The binder, a nanobody, covers a patch of the ribonuclease VapC from Microcella that is made of helical surfaces and the loops and strands beside them. The patch mixes acidic side chains, exposed backbone and nonpolar groups. All structures and outcomes here are model predictions, so experiments might show different effects on binding.

Target sequence: MIVVDASVLVALVSGSAEEVGRAAAALEEEPHWVVPEHTMIECVSAMRSMTLRGAMRTGRLADDVQQLVDLHLDVWPTEPLLGRVIALMQNVSAFDAAYLALAEELSAPFVTLDRRLASVPGIRCTVRVPGADDLSPSPRR

Starting nanobody: QVQLVESGGGLVQAEGSLRLSCLVSGDLGSSFIMGWYRQAPGKQREFVARILRSGSIYYADSVRGRFTISKDNSKKTLYLQMGSLQPEDTAVYYCRLIAEGDYWGQGTQVTVSS

A model of the two together, with the target as the first chain:
Amino acid sequence: MIVVDASVLVALVSGSAEEVGRAAAALEEEPHWVVPEHTMIECVSAMRSMTLRGAMRTGRLADDVQQLVDLHLDVWPTEPLLGRVIALMQNVSAFDAAYLALAEELSAPFVTLDRRLASVPGIRCTVRVPGADDLSPSPRR
Amino acid sequence: QVQLVESGGGLVQAEGSLRLSCLVSGDLGSSFIMGWYRQAPGKQREFVARILRSGSIYYADSVRGRFTISKDNSKKTLYLQMGSLQPEDTAVYYCRLIAEGDYWGQGTQVTVSS
């Protein structure tokens, strides 16, 4: 199993052909995709931000959200992770800390397009970032 | 434009077997994520299985050990081998491909009689 960042999922569903290729490469060897419970809304928020800045047509949003739902992600509750989230929050956002904490709990790799998450102090999971220069910014709001 | 055509559905007795096929009008080998879904009347669409370009496979718990997903790139076909069929497997079955776009077939009816 792998824990999958919202940046990878948004790239897969709403990205350009190049972005889809990078996201698919991150997922290619492991078909069991696990996420913390906030991830679906985080992805929808990122997709909405793409429409607002003209990176995606507004008429695509409902279809892309359905495509995300149809990925069949294994969704895990975040309440048991909050102690570890708080410990990590000094170095990353609470949203990013939830991914890292889940990956630690499951002893699973965390897959992201955000290179900065690979060097977070004190993490206890393997972070996988596909290729050099594969990173895309993940909008938080 | 990619088109998907499912076939192999029909009526079968409980404990029986069926093999579904999904013929792809594009290059199946370039598809990143391929899968089968099903929808019973009045229910939401349910994930059944996926196969990645690497050949890695994931099944829904309800079908694990009974169903087998496979692909043949030379025949441009995705398969679902269904065994030990039960009445609760009755649904319209859809194939799906993700490549540069998200493509769905029209569906094939599977009916399992008790």

Residues are numbered sequentially along each chain, without an antibody numbering scheme. Every mutation is in the binder, and each candidate is built from the current lead, initially the starting nanobody.

## Candidate 1: positions 50, 56 and 96

When arginine 50 to methionine, serine 56 to isoleucine and arginine 96 to aspartate are applied, contact with the target should weaken sharply. The model can no longer place the binder reliably. In the lead, Arg50 and Ser56 in CDR2 and Arg96 in CDR3 all hydrogen-bond to target backbone. The new side chains are ill suited to that job, and Asp96 would bring negative charge toward target Asp70, though no mutation can be blamed individually.

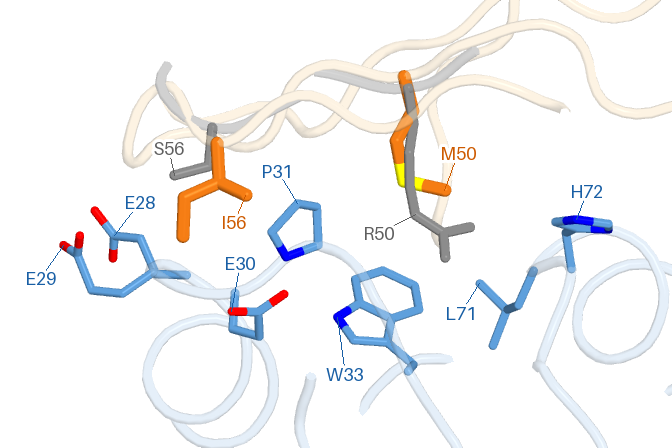
Arginine 50 to methionine and serine 56 to isoleucine, overlaid on the lead's pose near target Glu29, Pro31, Trp33 and His72, with old side chains gray, new ones orange and target residues blue. The close-ups each come from a single predicted structure, whose polar contacts are dashed; the text counts only contacts that most of the models share.

## Candidate 2: positions 33, 57 and 58

For this binder, isoleucine 33 to phenylalanine, isoleucine 57 to valine and tyrosine 58 to asparagine are predicted to hinder binding severely. No dependable pose emerges. In the lead, Ile33 in CDR1 rests against target Leu12 and Trp33, Tyr58 covers target Pro31 and His32, and Ile57 only grazes that proline. Crowding at 33 or lost ring surface at 58 could be responsible.

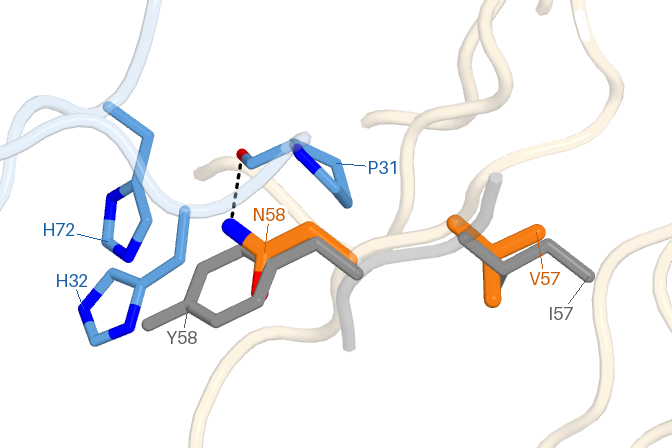
Tyrosine 58 to asparagine and isoleucine 57 to valine, with target Pro31, His32 and His72.

## Candidate 3: positions 32 and 54

When phenylalanine 32 to tyrosine and serine 54 to tryptophan are introduced, the modelled complex is weaker. Phe32 in CDR1 lies against target Gly21 and Ala24, whereas Tyr32 finds no lasting contact, perhaps because its hydroxyl suits that nonpolar spot poorly. Trp54 still hydrogen-bonds to target Glu28 and binder Ser31 gains contacts, but Ser56 loses its bond to the backbone of target Glu29.

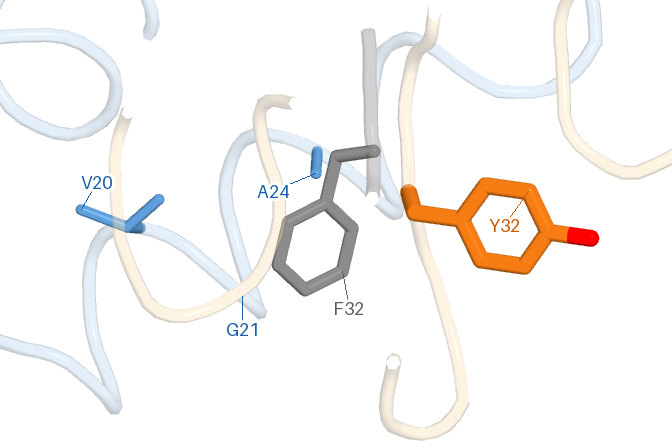
Phenylalanine 32 to tyrosine, with target Val20, Gly21 and Ala24.

## Candidate 4: positions 54 and 99

Next to the current lead, the variant with serine 54 to arginine and alanine 99 to aspartate is expected to bind about equally well. Arg54 trades a backbone hydrogen bond for salt bridges with target Glu28 and Glu29, while position 99 stays peripheral. Binder Ser56 loses its hydrogen bond and Arg96 its packing against target Asp70, so gains and losses may cancel. The lead is unchanged.

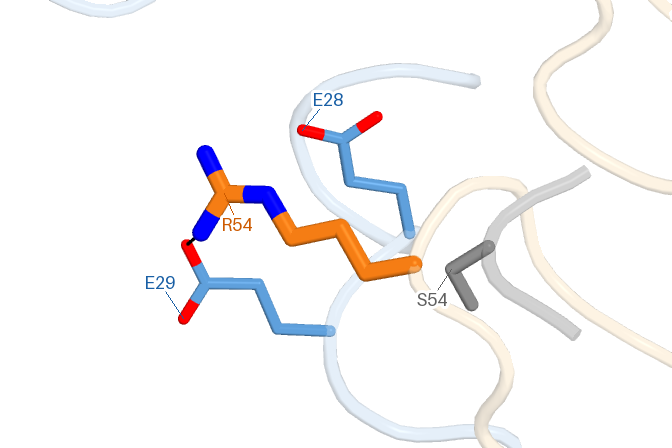
Serine 54 to arginine, with target Glu28 and Glu29.

## Candidate 5: positions 29, 33 and 54

When glycine 29 to serine, isoleucine 33 to leucine and serine 54 to lysine are applied, contact with the target should strengthen. Lys54 forms a salt bridge with target Glu28 in place of serine's backbone bond. Leu33 keeps target Trp33 but gives up Leu12, and position 29 has no stable contact before or after. The credit cannot be divided, and all three mutations pass into the new lead.

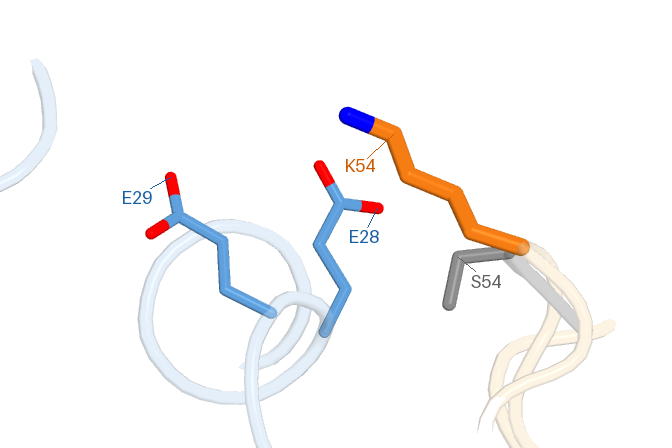
Serine 54 to lysine, with target Glu28 and Glu29.

## Candidate 6: position 32

For this binder, phenylalanine 32 to methionine is predicted to hinder binding greatly. In the current lead, Phe32 nestles among target Leu12, Ala24, Leu27, Glu28 and Trp33. Methionine retains only Leu12 and Ala24, and binder Leu52 also loses touch with target Trp33. A flexible chain apparently cannot fill this site as a broad, rigid ring does.

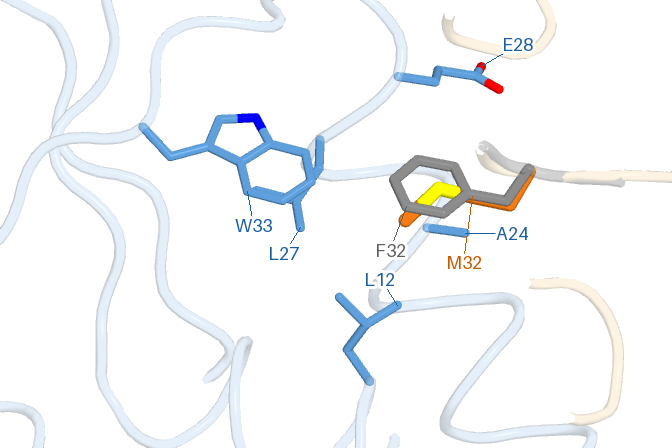
Phenylalanine 32 to methionine, with target Leu12, Ala24, Leu27, Glu28 and Trp33.

## Candidate 7: position 56

When serine 56 to glycine is introduced, the predicted complex is tighter. Ser56 by now only leans on target Pro31, and glycine scarcely reaches it, so the contacts do not explain the gain. Glycine's backbone freedom may let the CDR2 turn settle more comfortably. This candidate becomes the current lead.

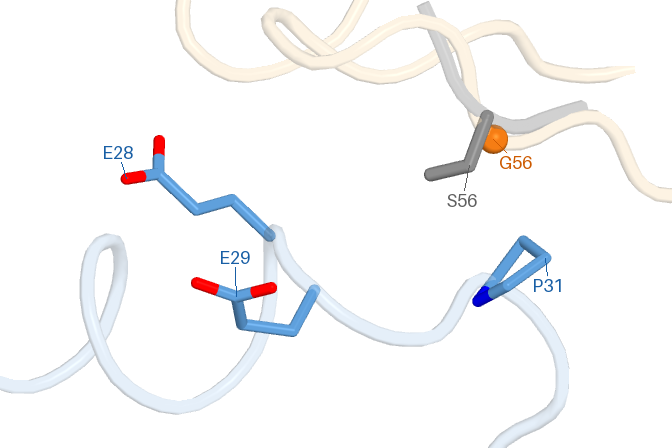
Serine 56 to glycine, with target Glu28, Glu29 and Pro31.

## Candidate 8: position 50

Next to the current lead, the arginine 50 to methionine variant is expected to bind far worse. Arg50 hydrogen-bonds to the backbone of target Pro31 and Leu71 while lying against Trp33, and without it the pose becomes uncertain. Methionine offers a long nonpolar chain but no hydrogen-bond donors, which suggests that arginine's polar tip anchors the binder.

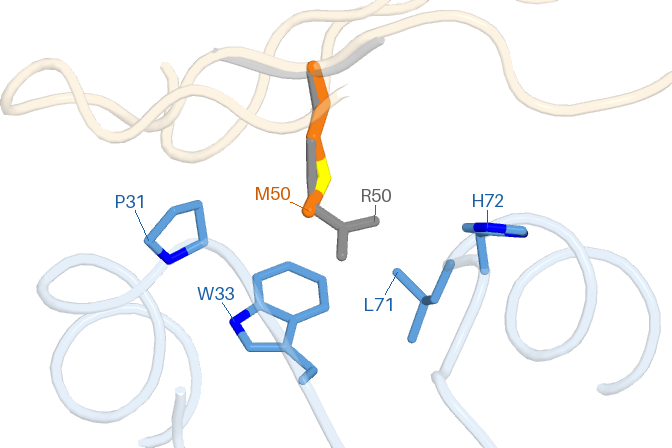
Arginine 50 to methionine, overlaid on the lead's pose with target Pro31, Trp33, Leu71 and His72.

## Candidate 9: positions 32, 54 and 57

When phenylalanine 32 to histidine, lysine 54 to isoleucine and isoleucine 57 to tryptophan are applied, contact with the target should weaken markedly. The smaller, more polar His32 holds none of phenylalanine's contacts steadily. Ile54 touches target Glu28 but forfeits the lysine's salt bridge, which in this lead is with Glu29, and Trp57 stays marginal. Position 32 is a plausible cause, though it is not isolated here.

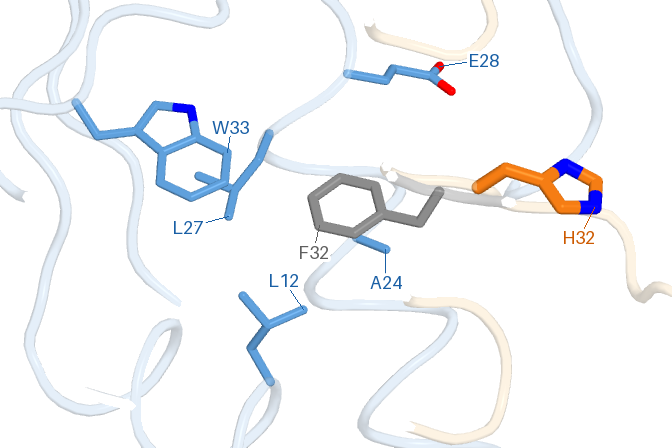
Phenylalanine 32 to histidine, with target Leu12, Ala24, Leu27, Glu28 and Trp33.

## Candidate 10: positions 54 and 98

For this binder, lysine 54 to serine together with isoleucine 98 to leucine is predicted to help binding. The restored Ser54 gives up the salt bridge, sits against target Glu28 and hydrogen-bonds to its backbone, so a positive charge seems unnecessary here. Leu98 in CDR3 only brushes target Gln67 and Leu71, as isoleucine did. Both mutations enter the current lead.

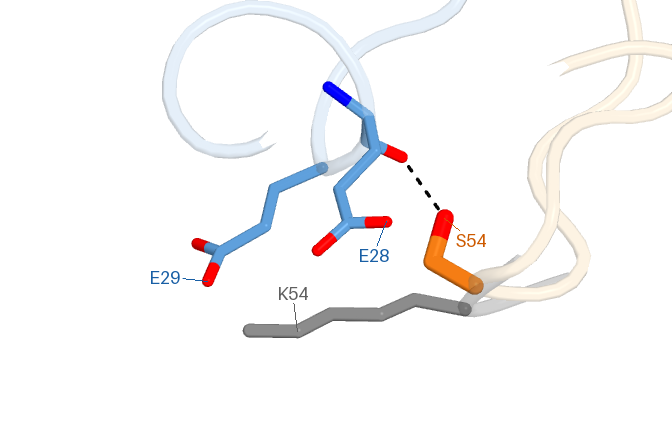
Lysine 54 to serine, with target Glu28 and Glu29.

## Candidate 11: position 32

When phenylalanine 32 to leucine is introduced, the modelled complex is weaker. Leucine keeps target Leu12 and Ala24 but falls short of Leu27, Glu28 and Trp33. As with methionine, hydrophobicity alone seems insufficient. The contacts do not show why leucine's predicted penalty is the milder one.

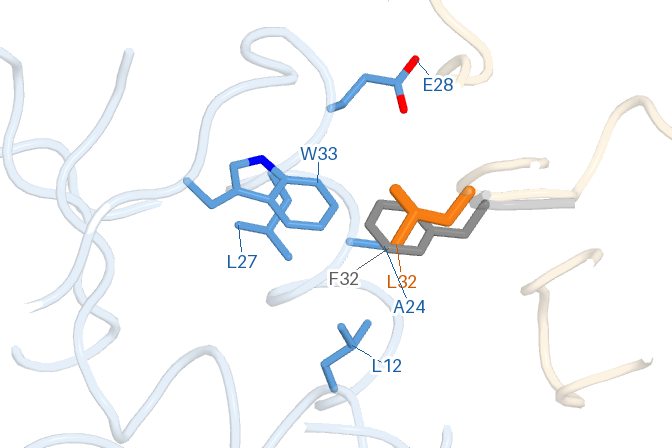
Phenylalanine 32 to leucine, with target Leu12, Ala24, Leu27, Glu28 and Trp33.

## Candidate 12: position 58

Next to the current lead, the tyrosine 58 to valine variant is expected to bind worse. Tyrosine spans target Pro31 and His32, while valine reaches only the proline. Aromatic faces stack well against proline and histidine rings, and a short branched side chain probably covers too little of them.

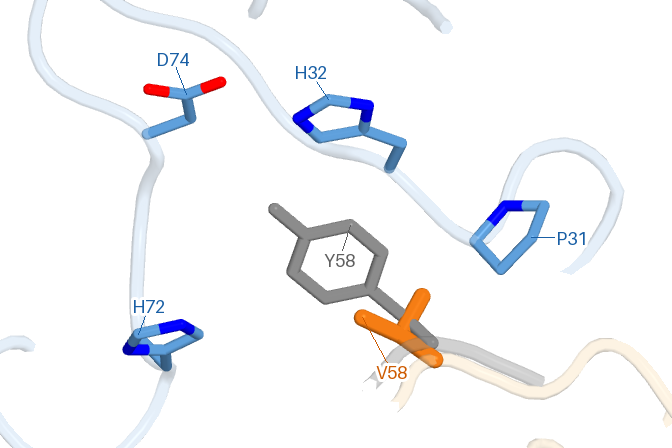
Tyrosine 58 to valine, with target Pro31, His32, His72 and Asp74.

## Candidate 13: positions 33 and 50

When leucine 33 to phenylalanine and arginine 50 to tryptophan are applied, contact with the target should weaken drastically. The model finds no trustworthy placement. Both original residues touch target Trp33, where the added rings may crowd each other. Tryptophan is also unlikely to reproduce arginine's backbone bonds, and since losing Arg50 alone was already disruptive, little can be concluded about Phe33.

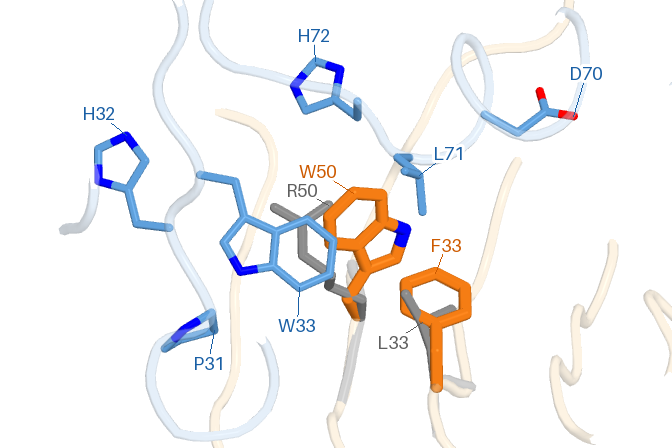
Arginine 50 to tryptophan and leucine 33 to phenylalanine, overlaid on the lead's pose with target Pro31, Trp33, Leu71 and His72.

## Candidate 14: positions 52 and 96

For this binder, leucine 52 to arginine with arginine 96 to lysine is predicted to hinder binding heavily. The docking again becomes unreliable. Leu52 fits among target Glu28, Pro31 and Trp33, where a long charged side chain may be hard to bury. Lys96 keeps the charge but may miss arginine's hydrogen bond to the backbone of target Asp70. Either change could account for the result.

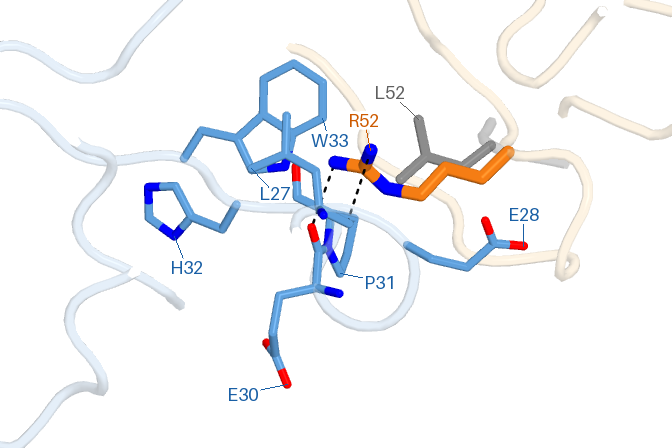
Leucine 52 to arginine, with target Glu28, Pro31 and Trp33.

## Candidate 15: position 98

When leucine 98 to isoleucine is introduced, the predicted complex is weaker. This reversal isolates one mutation from candidate 10 and supports a contribution from Leu98. Isoleucine loses the faint contact with target Gln67, and binder Ser54 no longer rests against target Glu28. These small changes explain little, although branching next to the backbone may constrain CDR3 unfavorably.

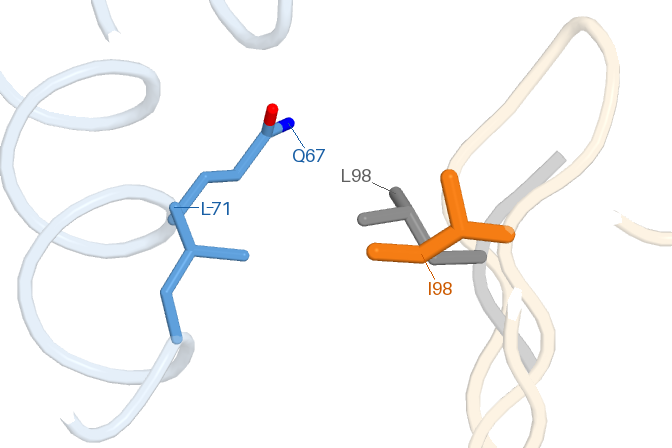
Leucine 98 to isoleucine, with target Gln67 and Leu71.

## Candidate 16: position 33

Next to the current lead, the leucine 33 to tyrosine variant is expected to bind about equally well. Tyrosine keeps target Trp33 and extends to Leu71, while binder Arg96 gains a hydrogen bond to the backbone of target Gln67. There appears to be room for a ring, but the added contacts bring no clear benefit, and Leu33 stays.

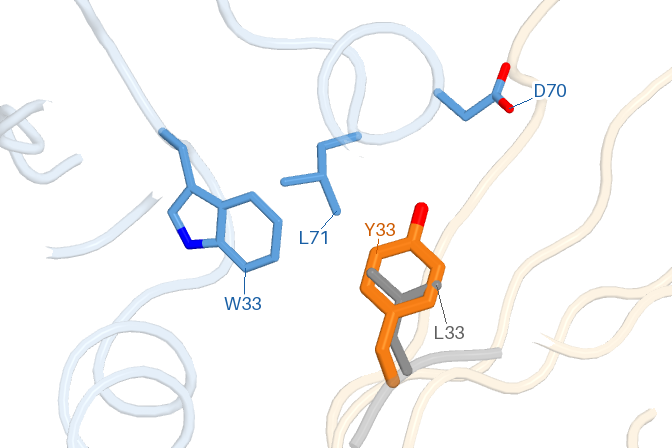
Leucine 33 to tyrosine, with target Trp33, Asp70 and Leu71.

## Candidate 17: position 98

When leucine 98 to phenylalanine is applied, contact with the target should persist at about the same strength. The ring meets target Leu12 instead of skimming Gln67 and Leu71. Like leucine, phenylalanine is nonpolar and unbranched next to the backbone, which may be why both fare better than isoleucine. The lead keeps Leu98.

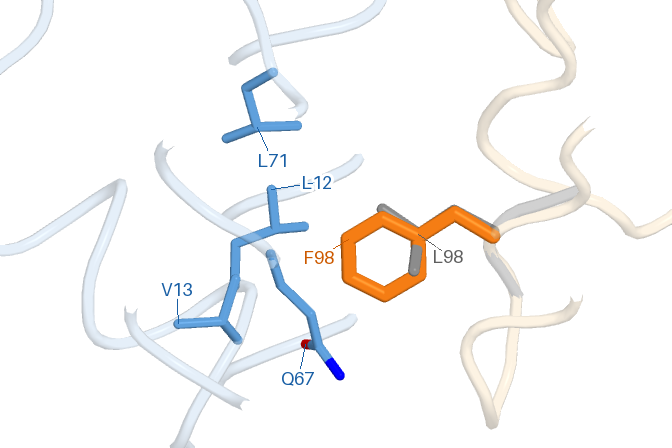
Leucine 98 to phenylalanine, with target Leu12, Val13, Gln67 and Leu71.

## Candidate 18: positions 57, 58 and 98

For this binder, isoleucine 57 to serine, tyrosine 58 to serine and leucine 98 to isoleucine are predicted to hinder binding severely. No convincing pose remains. Ser58 lacks the ring that covered target Pro31 and His32, and Ile98 was already unfavorable alone. Those costs may compound, while the part played by the peripheral position 57 is unknown.

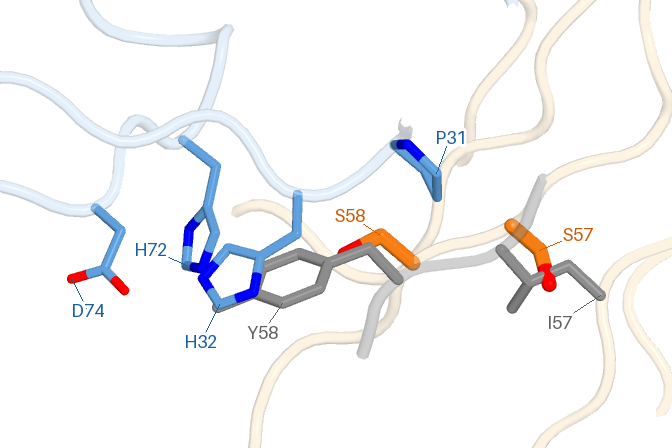
Tyrosine 58 to serine and isoleucine 57 to serine, with target Pro31, His32, His72 and Asp74.

## The final design

Candidate 10 is the best design overall, with a confidently modelled interface and far better predicted binding than the start. Its net mutations are glycine 29 to serine, isoleucine 33 to leucine, serine 56 to glycine and isoleucine 98 to leucine.

Final sequence: QVQLVESGGGLVQAEGSLRLSCLVSGDLSSSFLMGWYRQAPGKQREFVARILRSGGIYYADSVRGRFTISKDNSKKTLYLQMGSLQPEDTAVYYCRLLAEGDYWGQGTQVTVSS

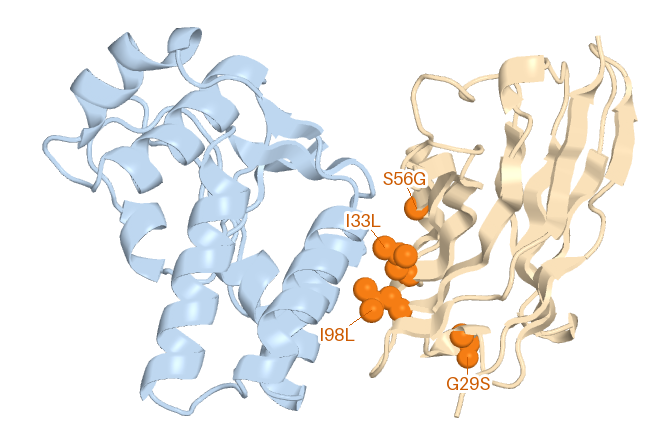
The whole final complex, with the target pale blue, the binder pale orange and side chains that differ from the start as orange spheres.

## What this target wants

The predictions favor nonpolar packing around target Trp33, held in place by hydrogen bonds to exposed backbone. Binder position 32 does best with phenylalanine, position 50 with an arginine reaching the backbone of target Pro31 and Leu71, and position 58 with a tyrosine over target Pro31 and His32. Leucine or tyrosine suits position 33, glycine suits 56, and leucine or phenylalanine suits 98. A small serine is enough at 54.

The final model also pairs binder Arg53 with target Glu28, sets Phe47 against target His72, and surrounds target Asp70 with Tyr37, Arg45, Arg96 and Trp104. These positions and Leu52 were never varied alone, so retaining them is a matter of caution. Binder Asp102 already lies close to target Asp70, which argues against more negative charge there.

The predictions disfavor smaller or more flexible side chains at 32, loss of the ring at 58, isoleucine at 98 and replacement of Arg50. Extra salt bridges or contacts do not by themselves assure better predicted binding.